# Designing a minibinder for a mixed charged and nonpolar surface

Nonpolar side chains gain from being buried, while charged ones pay for leaving water unless they find a partner. This site on a cytidyltransferase-like domain-containing protein has both kinds close together, so a binder has to cover the first without stranding the second.

Target sequence: MMRKIIVTSGYFNPLHMGHIELMERAKKLGDILVVIVNNDEQVRVKGSISFMSEQERMRIIKGLKYPDEVILSVDKDSSVARSLELVCKMYPGKIFFAKGGDRNISNIPESEKIVCEKFGIEVINNVGEKIQSSSWLLKKIKEMKES

Starting minibinder, 65 residues: DYDDVDFDFDEDFDDEENVKIYTWLYMKYGEKYYRNGKSPKLARKVKKYGKKALKYAKKVKAKKQ

Here is the predicted structure of the unmutated complex.
Amino acid sequence: MMRKIIVTSGYFNPLHMGHIELMERAKKLGDILVVIVNNDEQVRVKGSISFMSEQERMRIIKGLKYPDEVILSVDKDSSVARSLELVCKMYPGKIFFAKGGDRNISNIPESEKIVCEKFGIEVINNVGEKIQSSSWLLKKIKEMKES
Amino acid sequence: DYDDVDFDFDEDFDDEENVKIYTWLYMKYGEKYYRNGKSPKLARKVKKYGKKALKYAKKVKAKKQ
């Protein structure tokens, strides 16, 4: 049976509504949603500080409604290329890499492009809404002031 | 994901990657073991992946010295 495996990734440091909307939309595109959680080394490479350890972030994502599988990233740089390869080897089916916001095949890390091409992974763009954007947040604040 | 599949990533991933991979598998199948009546098949997977996780953790630690 050919399954549609939807993969998405994120730091979830911390988790917010935009992450949940992405996962909901991604889950609806396929049969299985696999979520890759960026590890603590990747948080440091990004120049940030972990609010919660990678194990805590993994456990939080596992408790959400939409993910079927949650995997800790094995990558050492700011990409999830090695993690995508791992997913392809663990989950038989057609793999789709779901990207939110402005991300697409032309602006993702080169290593992710190479893995997607090598393993026939289709990149799906603009899957989630920008719930935490500046415009959305400003609108929310204005709504509160008018009460 | 089938419980019957035995993963072997030793030739595909480096030592640091394999620490993460086999630790994740160990924890995943450990949870299944507790939830699914502690079957002998799941016990074998837990022991296998735990042993591999430890093997690669020792290799990574040795490299840091």

All structures and binding outcomes here come from computation, and none is an experimental measurement.

The starting binder lays its N-terminal loop and first helix across the target's nonpolar Ile71, Val74, Leu86 and Met90, with the target's Glu69, Lys76, Arg82 and Lys89 nearby. Each round edits the incumbent, the best design so far. Edits always refer to binder residues.

## The first helix and the loop before it

Round 1. Binder Glu17 touches target Val74 and forms a salt bridge with Arg82. Binder Trp24 lies against target Val70, Ile71 and Met90 and hydrogen-bonds to the Val70 backbone. What do E17W and W24F do together?

Result: The variant ranks lower, and no reliable pose emerges. Losing the charge at 17 or the hydrogen-bond donor at 24 could be responsible, as could the new bulk at 17.

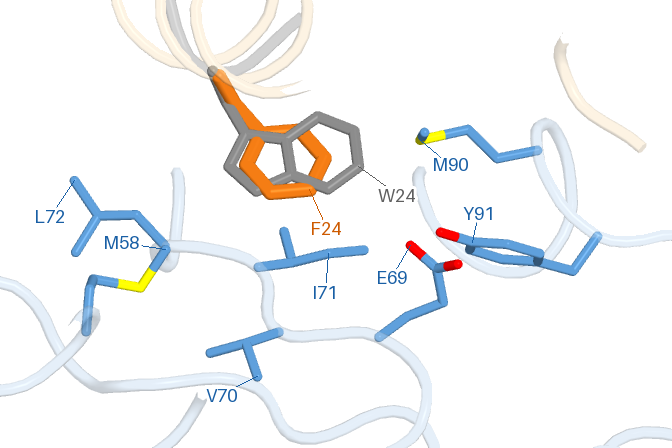
W24F overlaid on the incumbent's pose near target Val70, Ile71 and Met90, with the old side chain gray, the new one orange and target residues blue. The close-ups each come from a single predicted structure, whose polar contacts are dashed; the text follows the consensus of the predictions, so the two can differ.

Round 2. Tyr26 and Met27, in the binder's first helix, make no steady contact with the target. What follows from Y26L and M27A?

Result: Predicted binding is weaker, and the binder's placement is uncertain. Direct contacts do not explain this; the old residues may support the binder's own fold.

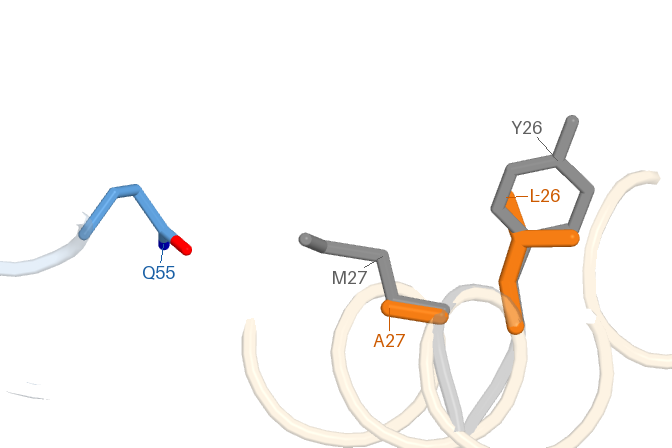
Y26L and M27A overlaid on the incumbent's pose, with target Gln55.

Round 3. Phe13, in the binder's loop, rests on target Arg82, Glu85 and Leu86, while Trp24 covers target Val70, Ile71 and Met90. How do F13D and W24V fare?

Result: Computed binding goes down, with no dependable pose. Both edits remove large rings, so lost nonpolar coverage is a likely cause, though their shares cannot be separated.

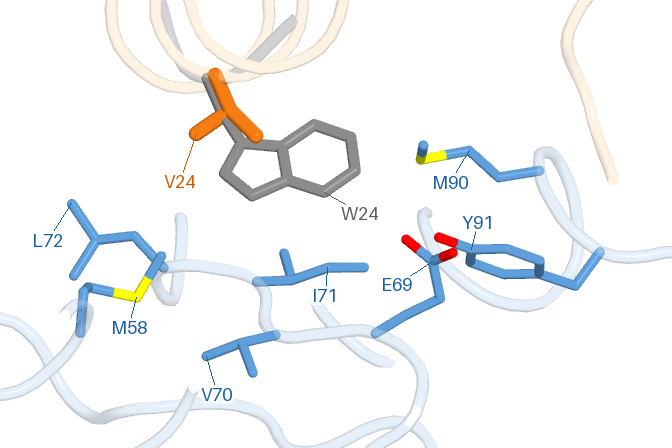
W24V overlaid on the incumbent's pose near target Val70, Ile71 and Met90.

Round 4. Lys20, on the binder's first helix, leans against target Val74. What does K20F do?

Result: The edit is predicted to impair binding, and the complex is poorly defined. A rigid ring may fit badly where a flexible, charged chain lay, even beside a nonpolar partner.

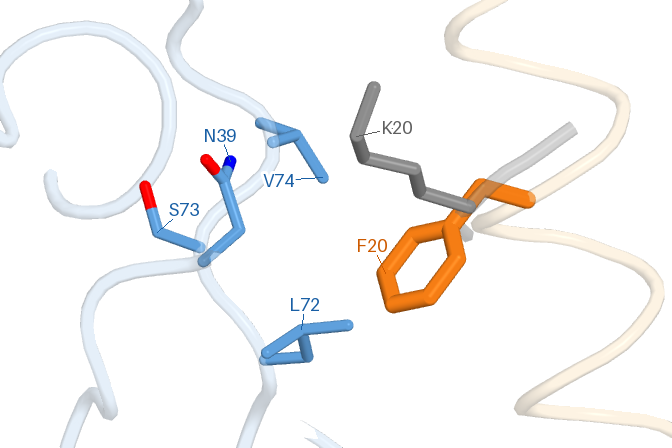
K20F beside target Asn39, Leu72, Ser73 and Val74.

Round 5. Binder Asp12 hydrogen-bonds through its backbone to target Arg82 and forms a close salt bridge with Lys89. Its neighbour Phe13 covers target Arg82, Glu85 and Leu86. What happens with D12E and F13K?

Result: This variant is expected to be a weaker binder and cannot be placed reliably. D12E keeps its charge but lengthens the side chain, while F13K puts a positive charge near target Arg82, plausibly the larger disturbance.

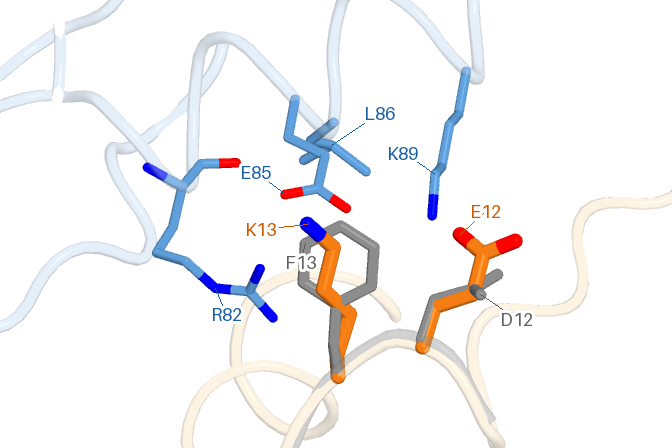
D12E and F13K overlaid on the incumbent's pose near target Arg82, Glu85, Leu86 and Lys89.

Round 6. On the binder's helix, Glu16 forms a salt bridge with target Lys76, as Lys28 does with target Glu69. What is the effect of E16R and K28S?

Result: The pair ranks lower, without a trustworthy pose. Reversing one charge and deleting the other probably spoils the electrostatic match. The starting design remains the incumbent.

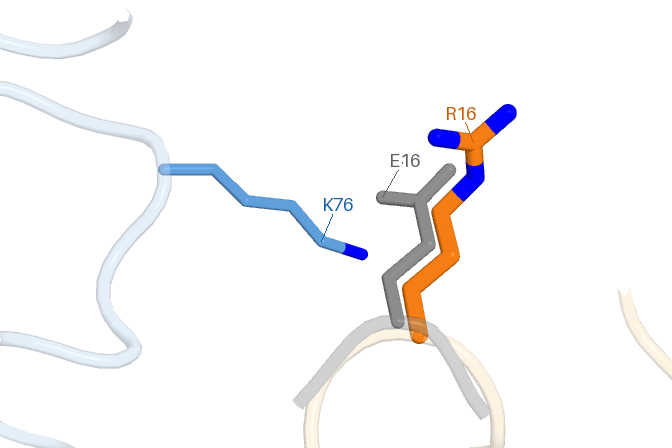
E16R beside target Lys76.

## The N-terminal end of the loop

Round 7. Binder Phe7 sits against target Met90, while Asn18, in the binder's first helix, has no lasting target contact. What do F7Y and N18L bring?

Result: Predicted binding is stronger, and both edits are carried forward. Tyr7 still rests on target Met90 and adds a hydrogen bond to its backbone, whereas Leu18 finds no steady partner. The new hydroxyl is a plausible cause, but leucine may also stabilize the helix.

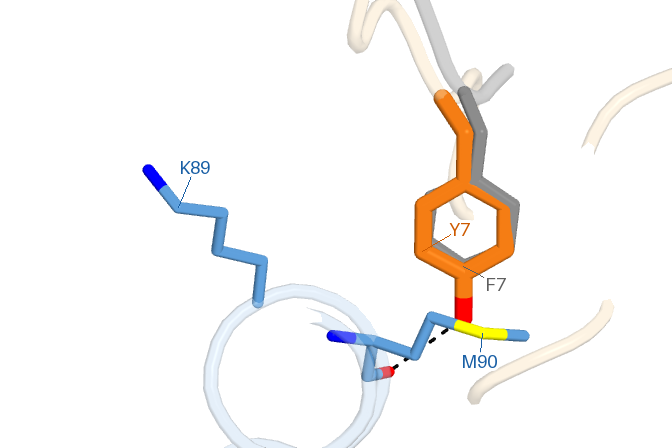
F7Y beside target Lys89 and Met90.

Round 8. In the incumbent, Tyr2 touches target Ile32, Tyr91 and Pro92 and hydrogen-bonds to the Pro92 backbone. Leu54, in the binder's second helix, has no steady target contact. How do Y2F and L54K compare?

Result: Computed binding goes up, making this the incumbent. Phe2 keeps the packing without the hydrogen bond, and Lys54 stays out of steady contact. Binder Asp1 gains a salt bridge with target Arg3, and Glu17 settles against target Val74, while Lys20 loses a salt bridge with target Glu41. The ring alone seems sufficient at position 2, but either edit could supply the gain.

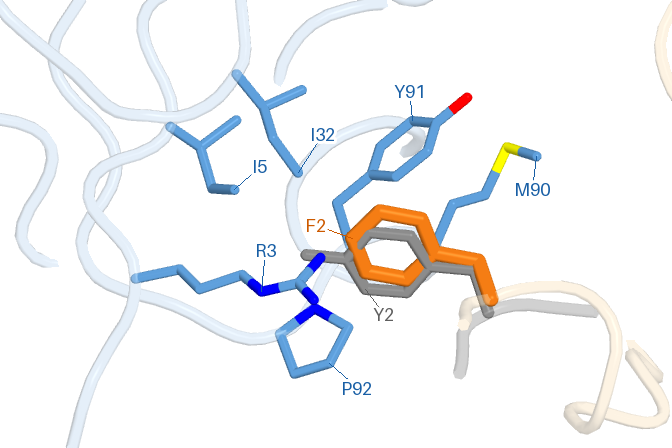
Y2F among target Arg3, Ile32, Tyr91 and Pro92.

## The binding face of the first helix

Round 9. Binder Glu17 touches target Val74 and pairs with the charge of target Arg82. What does E17P do?

Result: Predicted binding is much weaker. Pro17 only grazes Val74, and the Arg82 salt bridge is gone. Binder Asp14 also loses its salt bridge with target Lys76, and Glu16 its packing there. Proline lacks both a charge and a backbone NH, so it may distort the helix as well as remove an ion pair.

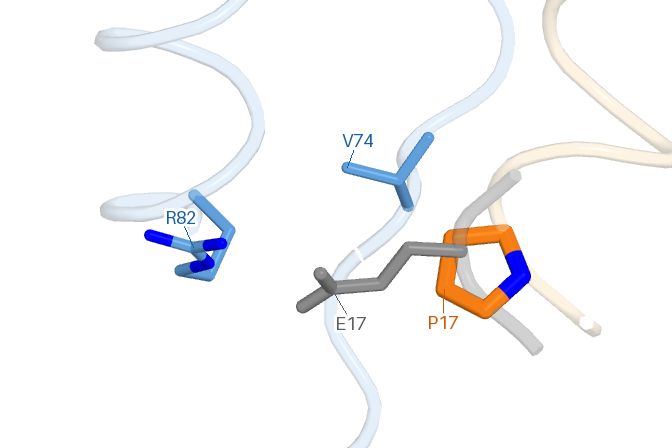
E17P beside target Val74 and Arg82.

Round 10. Binder Asp14, in the loop, pairs with target Lys76, and Glu17 meets target Val74 and Arg82. What comes of D14A and E17M?

Result: The variant ranks far lower, and its pose is unresolved. Methionine could supply packing, but neither replacement can form a salt bridge, which probably matters beside these positive target residues.

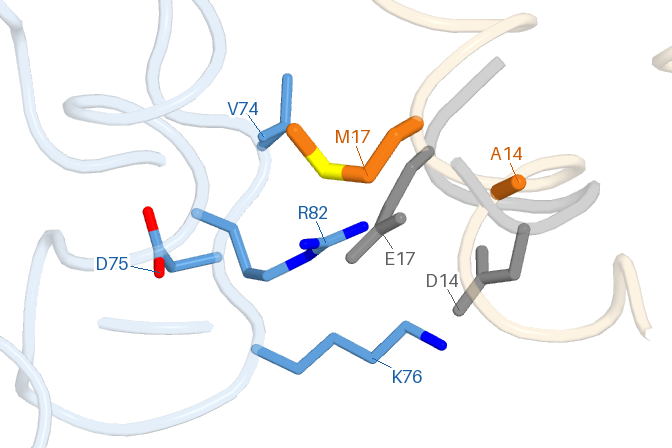
D14A and E17M overlaid on the incumbent's pose near target Val74, Lys76 and Arg82.

Round 11. Binder Trp24 hydrogen-bonds to the backbone of target Val70 and lies on target Ile71 and Met90. How does W24M fare?

Result: The edit is predicted to improve binding and is kept. Met24 gives up the hydrogen bond but reaches target Leu72 as well as Ile71 and Met90. Elsewhere, binder Phe2 gains contact with target Glu69, Asp14 loses its salt bridge with target Lys76, and Arg35 approaches the like charge of target Arg59. A flexible nonpolar chain may fit this patch well enough to outweigh the costs.

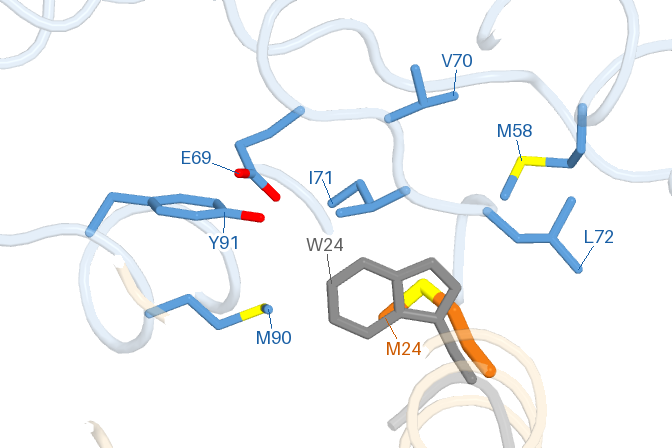
W24M among target Val70, Ile71, Leu72 and Met90.

Round 12. Binder Ile21 contacts target Val74 and Leu86, and Met24 contacts target Ile71, Leu72 and Met90. What happens with I21K and M24Y?

Result: Computed binding goes down sharply, leaving no reliable pose. Lysine would be costly to bury against nonpolar residues, and tyrosine restores a rigid ring at 24. Either could contribute.

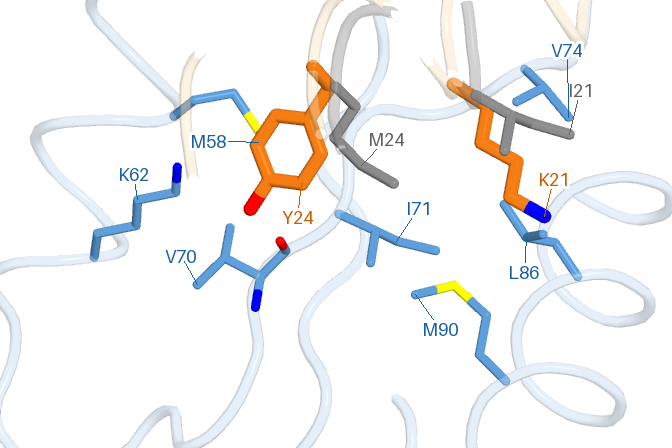
I21K and M24Y overlaid on the incumbent's pose near target Ile71, Val74, Leu86 and Met90.

## Around the target helix from Arg82 to Met90

Round 13. Binder Tyr7 rests on target Met90 and hydrogen-bonds to its backbone. What does Y7M do?

Result: The variant is expected to be a weaker binder. Met7 still touches Met90 but makes no hydrogen bond. Together with round 7, this suggests that the hydroxyl is useful, although the ring is lost here too.

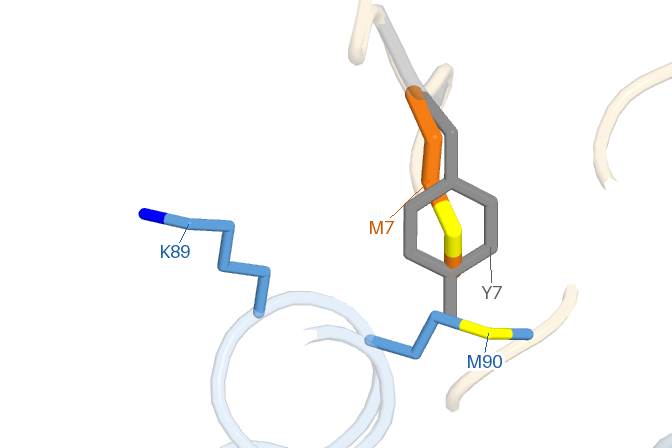
Y7M beside target Lys89 and Met90.

Round 14. Binder Phe13 now nestles among target Arg82, Glu85, Leu86 and Lys89. What is the effect of F13Y?

Result: It ranks lower. Tyr13 hydrogen-bonds to the Leu86 backbone but packs only against Arg82 and Leu86. Binder Phe2, Asp12 and Met24 lose packing with target Glu69, Lys89 and Leu72, respectively, while binder Asp14 and Lys20 gain salt bridges with target Lys76 and Glu54. Accommodating the hydroxyl seems to cost more in fit than the new polar contacts repay.

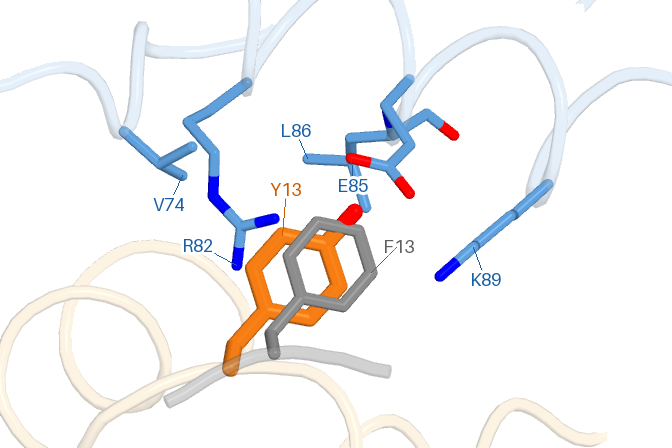
F13Y among target Arg82, Glu85, Leu86 and Lys89.

Round 15. Binder Phe2 lies against target Glu69, Tyr91 and Pro92, and Ile21 spans target Val74 and Leu86. What follows from F2L and I21V?

Result: Predicted binding is weaker. Leu2 reaches only Tyr91 and Val21 only Leu86, while binder Met24 loses target Leu72. The smaller side chains probably cover too little surface, though neither edit is tested alone.

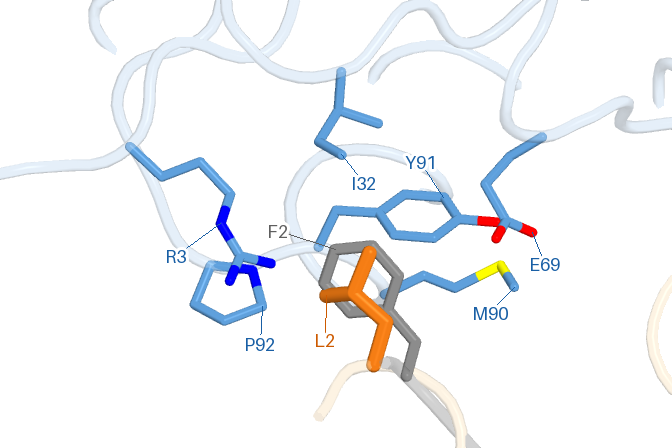
F2L near target Glu69, Tyr91 and Pro92.

Round 16. Binder Tyr7 meets target Met90 through packing and a backbone hydrogen bond, and Ile21 touches target Val74 and Leu86. How do Y7F and I21S fare?

Result: The pair is predicted to impair binding greatly, and the pose shifts. Phe7 touches Met90 without the hydrogen bond, Ser21 retains only Leu86, and binder Met24 loses target Leu72. Since the starting design accommodates Phe7, the small, polar serine is the likelier main cause, though this is not isolated.

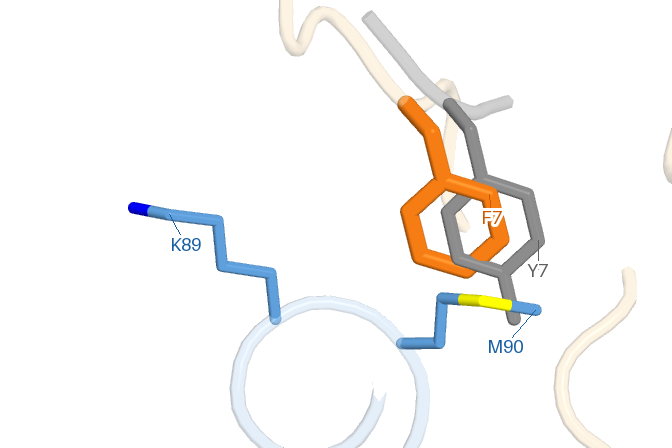
Y7F beside target Lys89 and Met90.

Round 17. Phe9, in the binder's loop, covers target Leu86, Lys89 and Met90. What does F9L do?

Result: Computed binding is about the same, and the incumbent keeps Phe9. Leu9 touches only Lys89, so the contacts do not explain why the change costs so little.

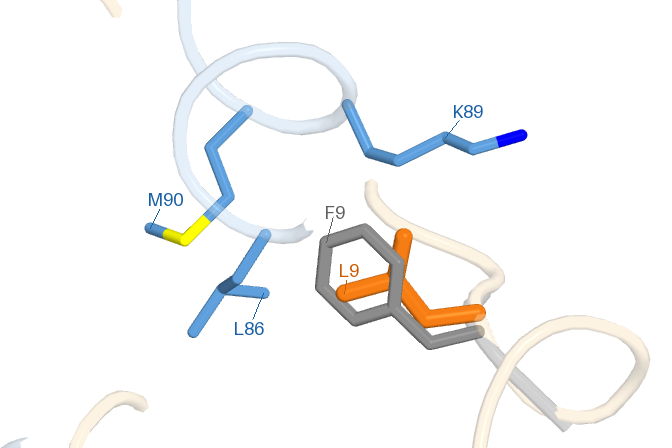
F9L near target Leu86, Lys89 and Met90.

Round 18. Binder Phe13 contacts target Arg82, Glu85, Leu86 and Lys89, and Glu17 lies against target Arg82 in a salt bridge. What happens with F13A and E17L?

Result: The variant ranks far lower and has no well-defined pose. Removing both the ring and the countercharge beside target Arg82 probably undoes this part of the interface.

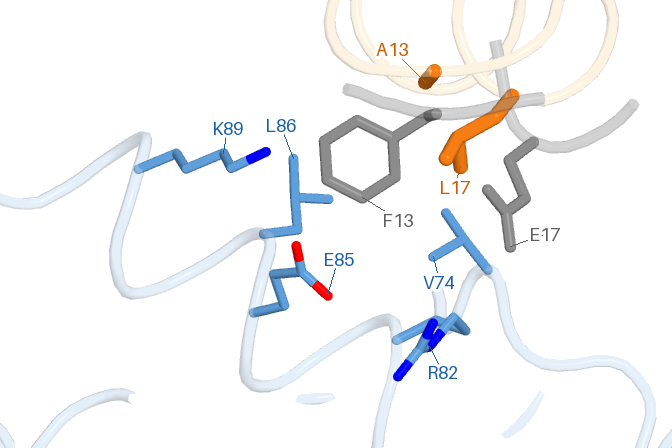
F13A and E17L near target Val74, Arg82, Glu85, Leu86 and Lys89.

## The whole interface

The best design is the incumbent from round 11, carrying Y2F, F7Y, N18L, W24M and L54K. It ranks far higher than the start, and its interface is predicted with confidence.

Final sequence: DFDDVDYDFDEDFDDEELVKIYTMLYMKYGEKYYRNGKSPKLARKVKKYGKKAKKYAKKVKAKKQ

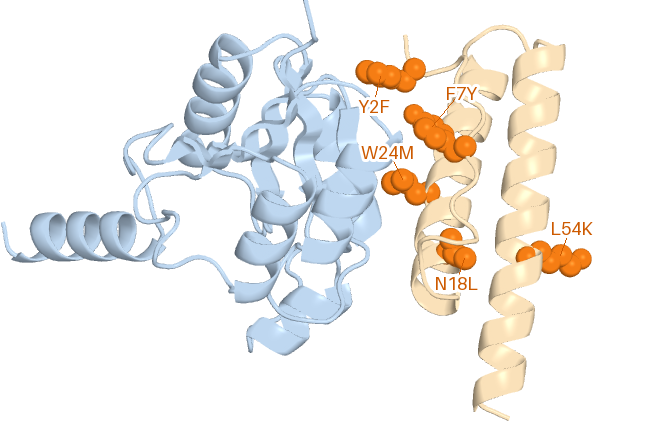
The final complex, with the target pale blue, the binder pale orange and the side chains that differ from the start as orange spheres.

The predictions favor a binder with closely fitted nonpolar side chains: phenylalanine at 13 against the target's helix, isoleucine at 21 across target Val74 and Leu86, and flexible methionine at 24 on target Ile71, Leu72 and Met90. Nearer the N terminus, they favor an aromatic ring at 2 and a tyrosine at 7 that reaches the target backbone, while position 9 accepts phenylalanine or leucine. The preferences at 2 and 21 rest only on paired edits.

Around this core, the predictions favor complementary charges: binder Asp12, Glu16 and Glu17 facing target Lys89, Lys76 and Arg82, and binder Lys28 facing target Glu69, again with support mostly from paired edits. They argue against removing or reversing those charges, placing charged or small residues at 13 or 21, and introducing proline at 17 or phenylalanine at 20. An added hydrogen bond appears worthwhile only where the surrounding packing survives, as it does with tyrosine at 7 but not at 13.